# A nanobody against a LamG domain-containing protein

A phenylalanine on a beta strand marked this site on the target, a LamG domain-containing protein. Valines and a second phenylalanine joined it in a hydrophobic patch, bordered by charged residues and a glycine-rich turn.

Target sequence: MEFWVKKDKIQWNDGLIEVLVNLTSKNKNGSIFIVKDSDNKLKFFHVLLGKGRTNVELDVSDLSSSETHHIAATWSVSKKETALYIDGGKKIAKSKIKY

Starting nanobody sequence: QVQLQESGGGLVQAGGSLRLSCAASAAIFILYEHGWYRQAPGKERAAAAAAYGDGGTSAADSVKGRFTISRDNAKNTVYLQMNSLKPEDTAVYYCAAGNWGGSTYRYWGQGTQVTVSS

Modelled complex:
Amino acid sequence: MEFWVKKDKIQWNDGLIEVLVNLTSKNKNGSIFIVKDSDNKLKFFHVLLGKGRTNVELDVSDLSSSETHHIAATWSVSKKETALYIDGGKKIAKSKIKY
Amino acid sequence: QVQLQESGGGLVQAGGSLRLSCAASAAIFILYEHGWYRQAPGKERAAAAAAYGDGGTSAADSVKGRFTISRDNAKNTVYLQMNSLKPEDTAVYYCAAGNWGGSTYRYWGQGTQVTVSS
Repeated sequence: MEFWVKKDKIQWNDGLIEVLVNLTSKNKNGSIFIVKDSDNKLKFFHVLLGKGRTNVELDVSDLSSSETHHIAATWSVSKKETALYIDGGKKIAKSKIKY
Repeated sequence: QVQLQESGGGLVQAGGSLRLSCAASAAIFILYEHGWYRQAPGKERAAAAAAYGDGGTSAADSVKGRFTISRDNAKNTVYLQMNSLKPEDTAVYYCAAGNWGGSTYRYWGQGTQVTVSS
């Protein structure tokens, strides 16, 4: 999935959680989140509530809030990999999927 | 904004029971581990119970067998069931939330007073 965070919409370094994407199942057993977390990292979560989760994260404390940024998040079942991309790959993180 | 809010405190006689509630935002409830802490007058804040991301729980030795932490996933609410209360359980009780496996909890409620009379 991908989207733009327009200038002045978010503070990347304020130490507060900001939810960008929340796709939670009706019974809350499974969730997908993209958040700017309180540690000033952008995080992409796949959550099985009460069982486990997998995530990938990037430090975003140095991003300018006065600029528009592009966010891409991917997951591959075949590669068992999740990834975050900022601004066309200026920042990249990848992690193994572990449920 | 308020991310965690306690309720259910009050005055109770020794031997009684009380259930504390902690309403959380959806993100905090789902993404974080949760715990209950308490602070008696003149003492440092101490852990009472915790609920971990894998579904496990723990309780401090001083309350083990008497206090139970649980969740209501439909209401994004964490509970502390307190049974067989003693005067030494008198404290302000705080709910808290933090990252899985973290050493400290990032989010804290305002606290709710529990008073146990003899």

All structures and effects described here came from computational prediction, and none was confirmed by experiment. Residues are numbered sequentially along each chain, without an antibody numbering scheme.

In the starting model, the binder's CDR1 covered the patch: Ile30 lay against target Phe33 and Val47, and Leu31 against Phe33, Val35 and Phe45. Binder Tyr32 hydrogen-bonded to target Asp37, CDR3 reached target Ile17 and Ser38, and framework Asn73 and Asn76 held target Lys28. Each round mutated the reference, meaning the best design up to that point.

## The charged rim around target Asp37

In round 1, the Asn99Arg substitution sharply reduced predicted affinity for the target. This CDR3 asparagine had only grazed target Asp37, Asp39 and Lys43, and with arginine the binder could not be placed reliably. Arginine might seem suited to two aspartates, but its length or the nearby lysine may have outweighed that attraction.

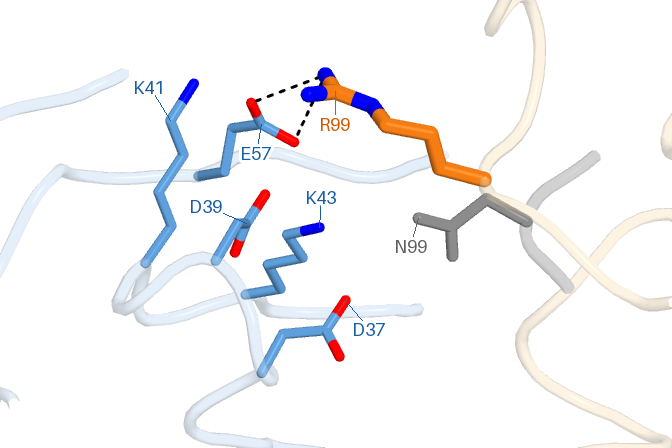
Asn99Arg near target Asp37, Asp39 and Lys43, with the old side chain gray, the new one orange and target residues blue. In every panel, a dashed line is a polar contact in that particular model; a bond that most other predictions lack is treated as absent in the text.

Round 2 concerned Arg106Asp, and predicted binding worsened. The CDR3 arginine had rested against target Ser38, hydrogen-bonding to its side chain and backbone, whereas the variant had no dependable pose. Aspartate probably suffered from bringing negative charge to a serine flanked by Asp37 and Asp39.

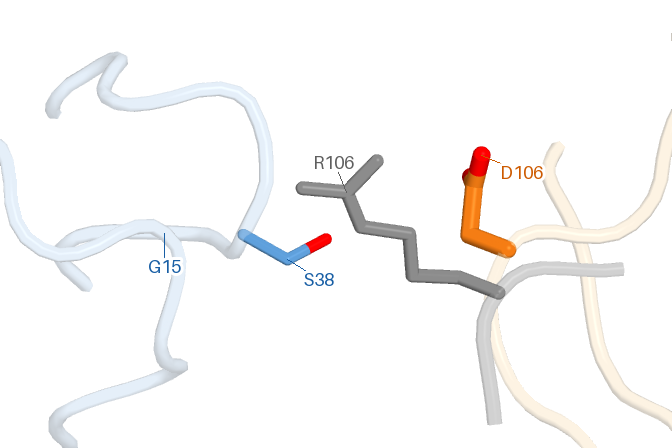
Arg106Asp with target Gly15 and Ser38.

The binder bearing Tyr32Arg + Gly53Arg, in round 3, fell far short of the reference in the prediction. Tyr32 had leaned on target Asp37 and hydrogen-bonded to it, while Gly53 in CDR2 had skimmed target Gly50, Lys51 and Gly52. No trustworthy complex emerged, and the loss could not be assigned to either arginine alone.

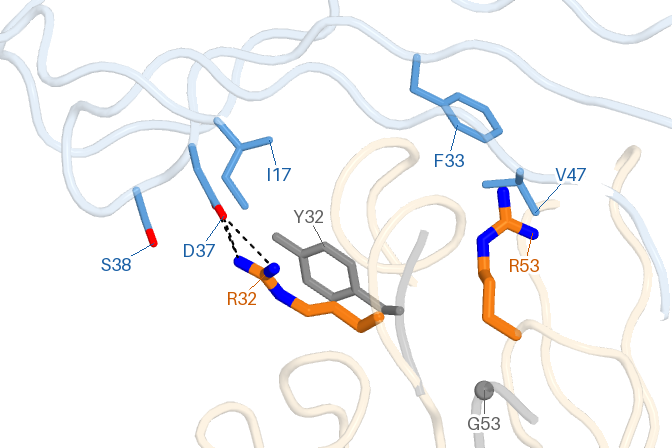
Tyr32Arg + Gly53Arg with target Ile17, Phe33, Asp37, Ser38 and Val47.

## The hydrophobic patch and the neighboring turn

With Ile30Tyr, in round 4, the binder was expected to bind about equally well. The tyrosine kept isoleucine's contact with target Phe33, gave up Val47, and spread to Thr24, Lys28, Ser31 and Leu49, hydrogen-bonding to the Lys28 backbone. Binder Arg106 gained salt bridges to target Asp37 and Asp39, but binder Asn73 lost its bond to Lys28 and some other CDR1 packing disappeared. Gains and losses apparently canceled, and the starting design remained the reference.

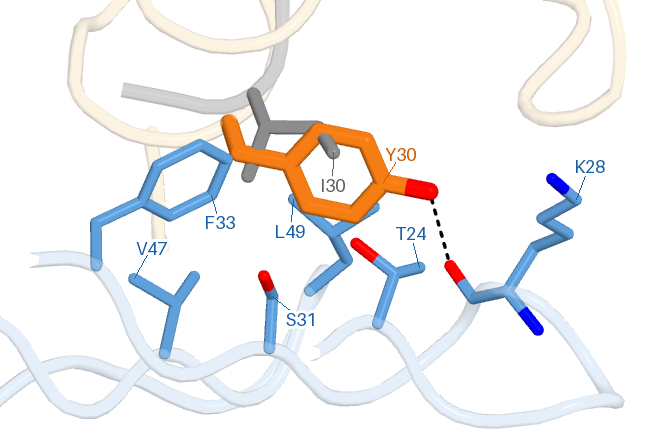
Ile30Tyr among target Thr24, Lys28, Ser31, Phe33, Val47 and Leu49.

The Ile30Gln substitution of round 5 reduced predicted affinity and left the binding mode uncertain. A flexible amide was presumably a poor cover for target Phe33 and Val47, lacking the nonpolar surface that either isoleucine or a tyrosine ring could offer the patch.

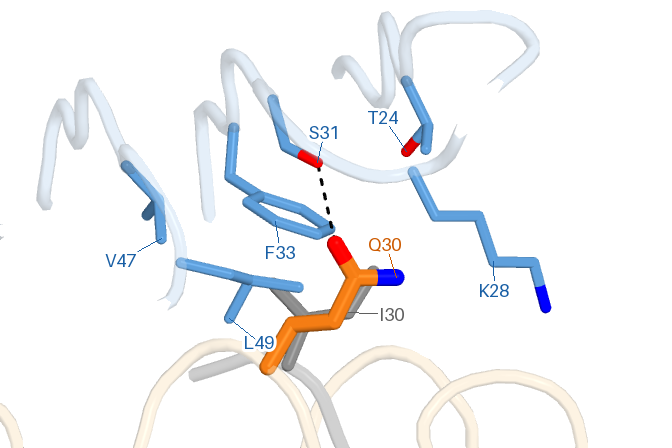
Ile30Gln with target Phe33, Val47 and surrounding residues.

Round 6 brought Gly53Val + Asp54Tyr, and modelled binding worsened. Both original CDR2 residues had lightly brushed the target turn at Gly50 and Lys51. Their bulkier replacements yielded no reliable arrangement, which suggested limited room or a changed loop shape without showing which mutation was responsible.

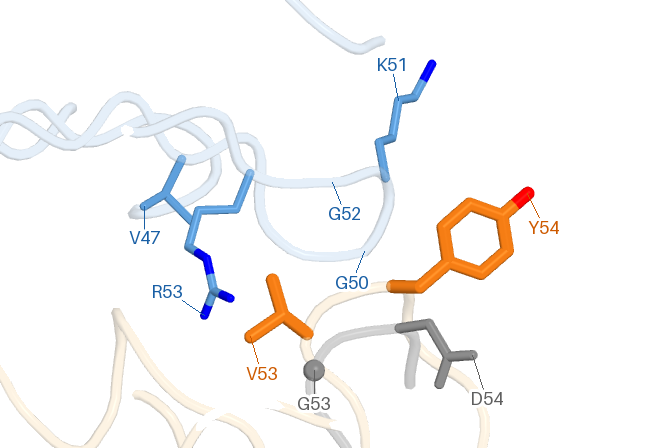
Gly53Val + Asp54Tyr beside target Val47 and Gly50 to Arg53.

## CDR3 and the backbone of the target turn

In round 7, the binder bearing Tyr105Arg outperformed the reference by a wide predicted margin. Neither residue at this CDR3 position touched the target consistently, so direct contact did not explain the gain. Elsewhere, binder Gln1 settled against target Leu16 and bonded to the Ile17 backbone, and binder Tyr32 gained a hydrogen bond to target Lys43. Packing was lost between binder Ile28, Tyr32 and Trp100 and target Ile17, Asp37 and Arg53, respectively.

The arginine may have acted through loop conformation or overall charge. This design became the reference, and in its model the backbones of binder Gly53 and Gly55 hydrogen-bonded to the target turn.

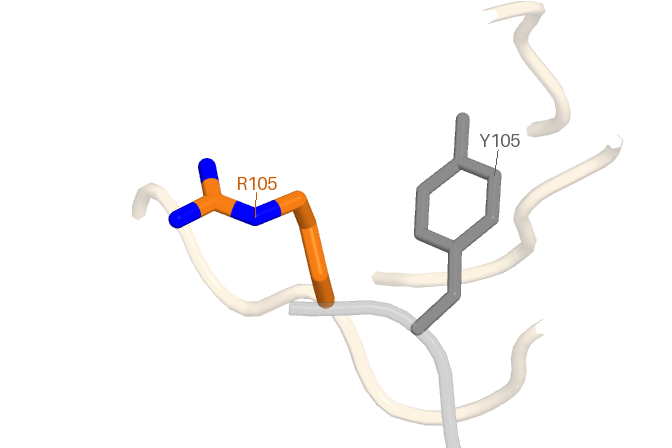
Tyr105Arg, with no target residue close enough to be drawn.

Given Gly53Ser + Tyr107Arg, in round 8, the binder was expected to bind far worse. Gly53 had paired its backbone with target Lys51 and Gly52, and Tyr107 in CDR3 had lain against target Ser38 while hydrogen-bonding to it and to Asp37. The variant could not be positioned with confidence. Two separate attachment points had changed together, so either could have caused the drop.

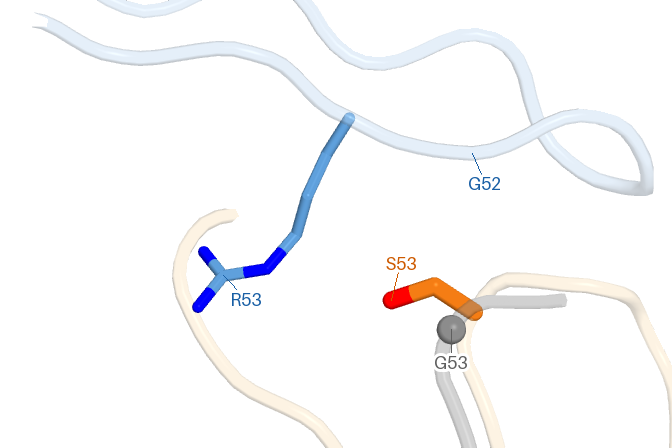
Gly53Ser with target Gly52 and Arg53.

In round 9, the Gly53Asp + Asp54Ser substitutions reduced predicted affinity. The new aspartate kept the backbone bond to target Lys51, traded the one to Gly52 for side-chain packing, and formed a salt bridge with target Arg53. Ser54 stayed as marginal as the aspartate it replaced. The salt bridge evidently did not make up for the costs of the pair, which may have included glycine's backbone freedom.

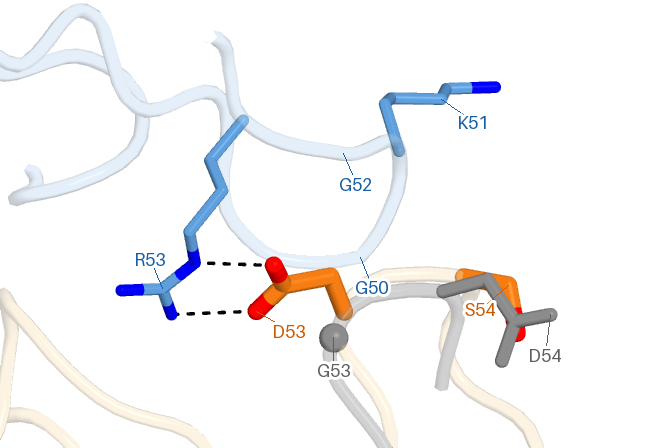
Gly53Asp + Asp54Ser beside target Gly50, Lys51, Gly52 and Arg53.

## CDR1 across the target strands

Round 10 concerned Ile30Arg + Gly53Val, and predicted binding worsened greatly. Arg30 still lay over target Phe33 and Val47, reached Leu49, and hydrogen-bonded to Ser31 and the Lys28 backbone, but it lacked isoleucine's backbone bond to target Arg53. Val53 pressed against target Gly52 and Arg53, with its backbone bonding shifted to Gly50. Binder Asn73 exchanged target Lys28 for Asn29. Charge on the hydrophobic patch and the altered CDR2 pairing were both plausible costs.

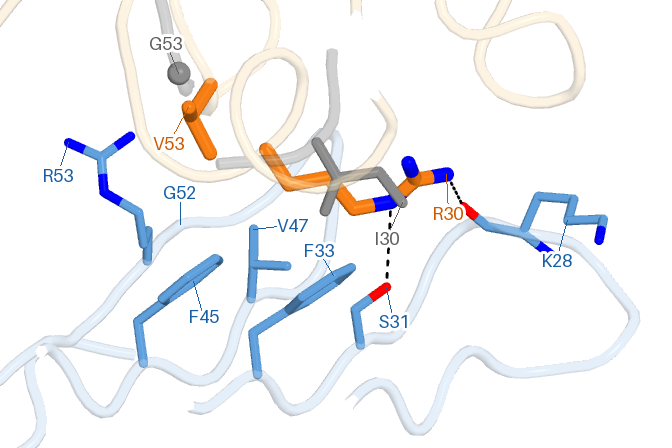
Ile30Arg + Gly53Val with target Lys28, Ser31, Phe33, Val47, Gly52 and Arg53.

The binder bearing Ile30Phe, in round 11, underperformed the reference in the prediction. The ring kept target Phe33 and Val47 and added Ser31 and Leu49, while binder Ala27 and Ile28 picked up packing of their own. However, backbone hydrogen bonds disappeared at binder positions 30, 53 and 73. The larger side chain seemed to shift the binder off those bonds. Tyrosine, tolerated on the earlier reference, had offered a compensating hydrogen bond that phenylalanine could not.

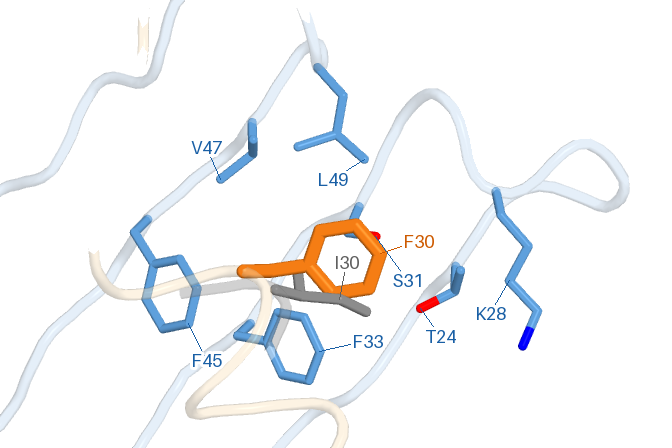
Ile30Phe with target Ser31, Phe33, Val47, Leu49 and their neighbors.

With Tyr32Phe, in round 12, the binder was expected to bind far worse. Tyr32 had hydrogen-bonded to target Asp37 and Lys43, rested on Phe45, and bonded through its backbone to target Arg53. Removing only the hydroxyl left no credible pose, strong grounds for inferring that this group anchored the binder between the two charged residues.

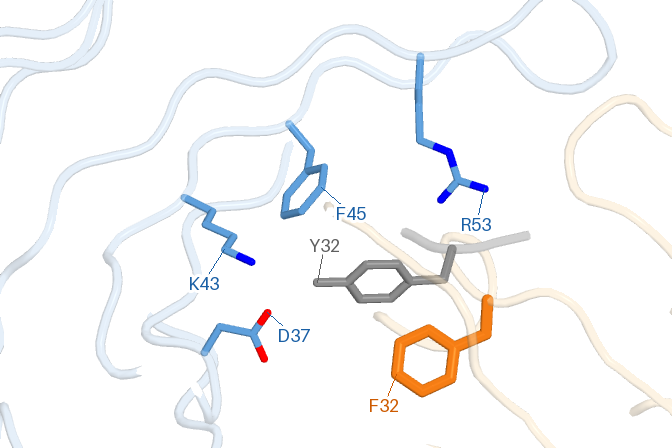
Tyr32Phe with target Asp37, Lys43, Phe45 and Arg53.

## The polar borders of the patch

In round 13, the Arg106Gln substitution reduced predicted affinity. Arg106 had no persistent target contact in this reference, and glutamine actually gained a hydrogen bond to target Ser38, so the contacts did not account for the decline. Together with Arg106Asp, it suggested that positive charge helped near the target's acidic residues.

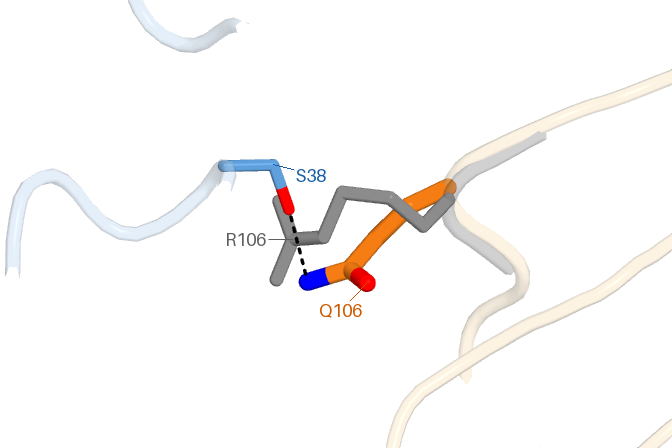
Arg106Gln beside target Ser38, with the old binder laid onto the new pose.

Round 14 brought Gly55Ala, and modelled binding worsened steeply. This CDR2 glycine had shared a backbone hydrogen bond with target Gly50, and one added methyl group left the complex without a dependable pose. The loop may have needed a conformation or a closeness of approach that only glycine allowed.

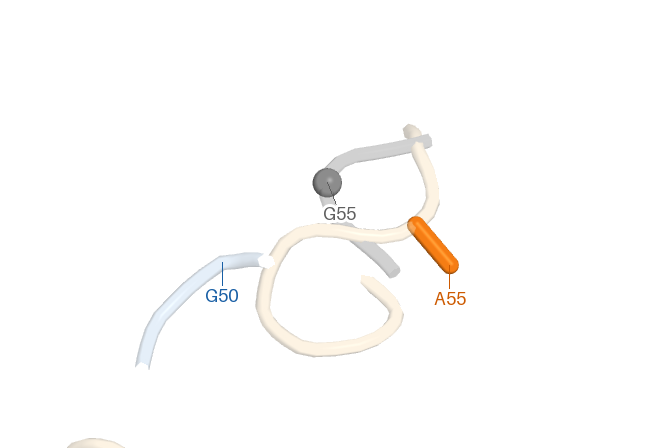
Gly55Ala near target Gly50, with the variant laid onto the earlier design's pose.

The binder bearing Tyr32Lys, in round 15, trailed the reference badly in the prediction and could not be placed reliably. Lysine could in principle pair with target Asp37, but it would repel Lys43 and offer Phe45 no ring. Tyrosine's hydroxyl, able both to donate and to accept a hydrogen bond, appeared better matched to this mixed pair of charges.

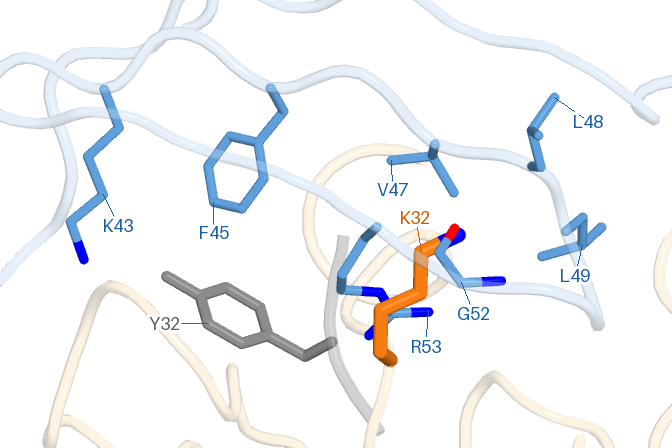
Tyr32Lys with target Lys43, Phe45, Val47 and Arg53, the variant laid onto the earlier design's pose.

Given Phe29Tyr + Gly101Ser, in round 16, the binder was expected to bind better. In CDR1, Phe29 had grazed target Leu49, and tyrosine made similarly faint contact with Leu49 and Lys28. Position 101 in CDR3 had no lasting target contact before or after. Binder Arg106 gained a salt bridge to target Asp37, perhaps through a subtle loop adjustment, though neither mutation could be credited alone. Both were carried forward in the new reference.

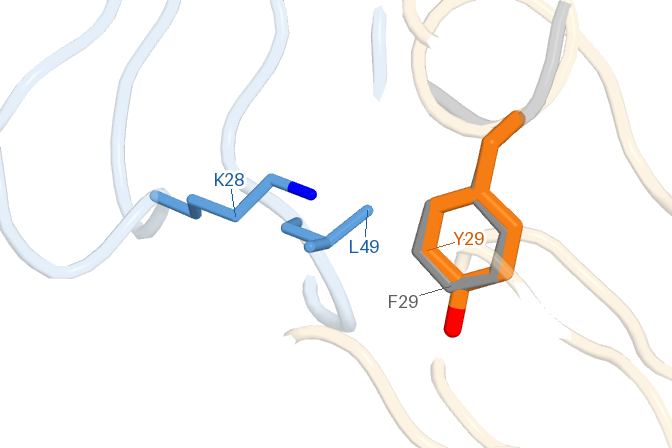
Phe29Tyr beside target Lys28 and Leu49.

In round 17, the Gly53Val substitution reduced predicted affinity. Valine kept glycine's backbone bond to target Lys51, added one to Gly50, and nestled against target Gly52 and Arg53. Binder Asn99 also gained a hydrogen bond to that arginine. These added contacts did not explain the loss, but a strained CDR2 backbone would fit both this result and the earlier paired mutations at this position.

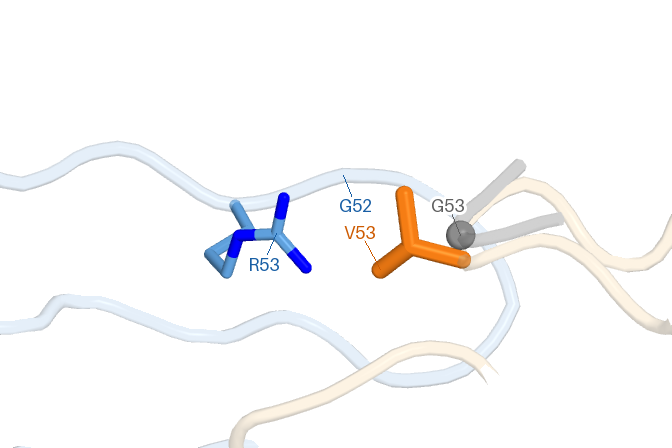
Gly53Val with target Gly52 and Arg53.

## The complex as a whole

The best design was that of round 16, carrying Phe29Tyr + Gly101Ser + Tyr105Arg. It was predicted to bind far better than the starting nanobody, with a confidently modelled interface.

Final sequence: QVQLQESGGGLVQAGGSLRLSCAASAAIYILYEHGWYRQAPGKERAAAAAAYGDGGTSAADSVKGRFTISRDNAKNTVYLQMNSLKPEDTAVYYCAAGNWSGSTRRYWGQGTQVTVSS

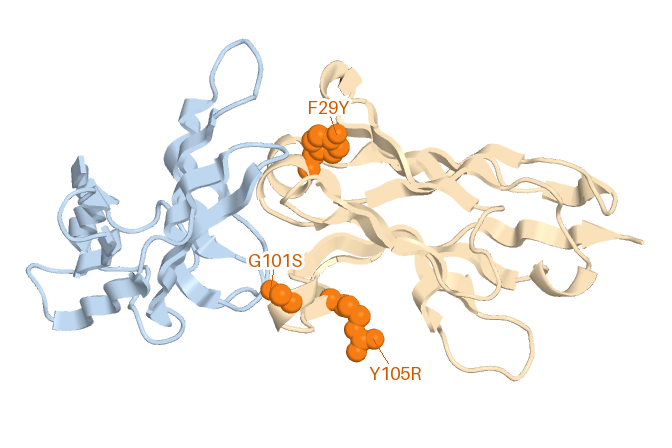
The final complex, with the target pale blue, the binder pale orange and side chains that differ from the start shown as orange spheres.

## What the target wants from a binder

The predictions favored aliphatic cover for target Phe33, Val35, Phe45 and Val47, supplied by binder Ile30 and the unmutated Leu31. At position 30, tyrosine was tolerated, while phenylalanine and glutamine did worse. Position 32 called for tyrosine, with its hydroxyl bridging target Asp37 and Lys43. The backbone of all three residues bonded to target Arg53.

Along the target turn from Gly50 to Gly52, the models preferred glycines at binder positions 53 and 55. Near target Asp37, Ser38 and Asp39 they favored Arg106, accompanied by Tyr107, which was never mutated alone. Framework Asn73 and Asn76 held target Lys28, and Gln1 and Gln3 met the Leu16–Ile17 loop, though none of these was tested.

The predicted gains came from positions with little or no direct contact: arginine at 105, and tyrosine at 29 together with serine at 101. The predictions argued against replacing Tyr32, adding side chains to those CDR2 glycines, removing the positive charge at 106, placing arginine at 99, or trading backbone hydrogen bonds for extra bulk.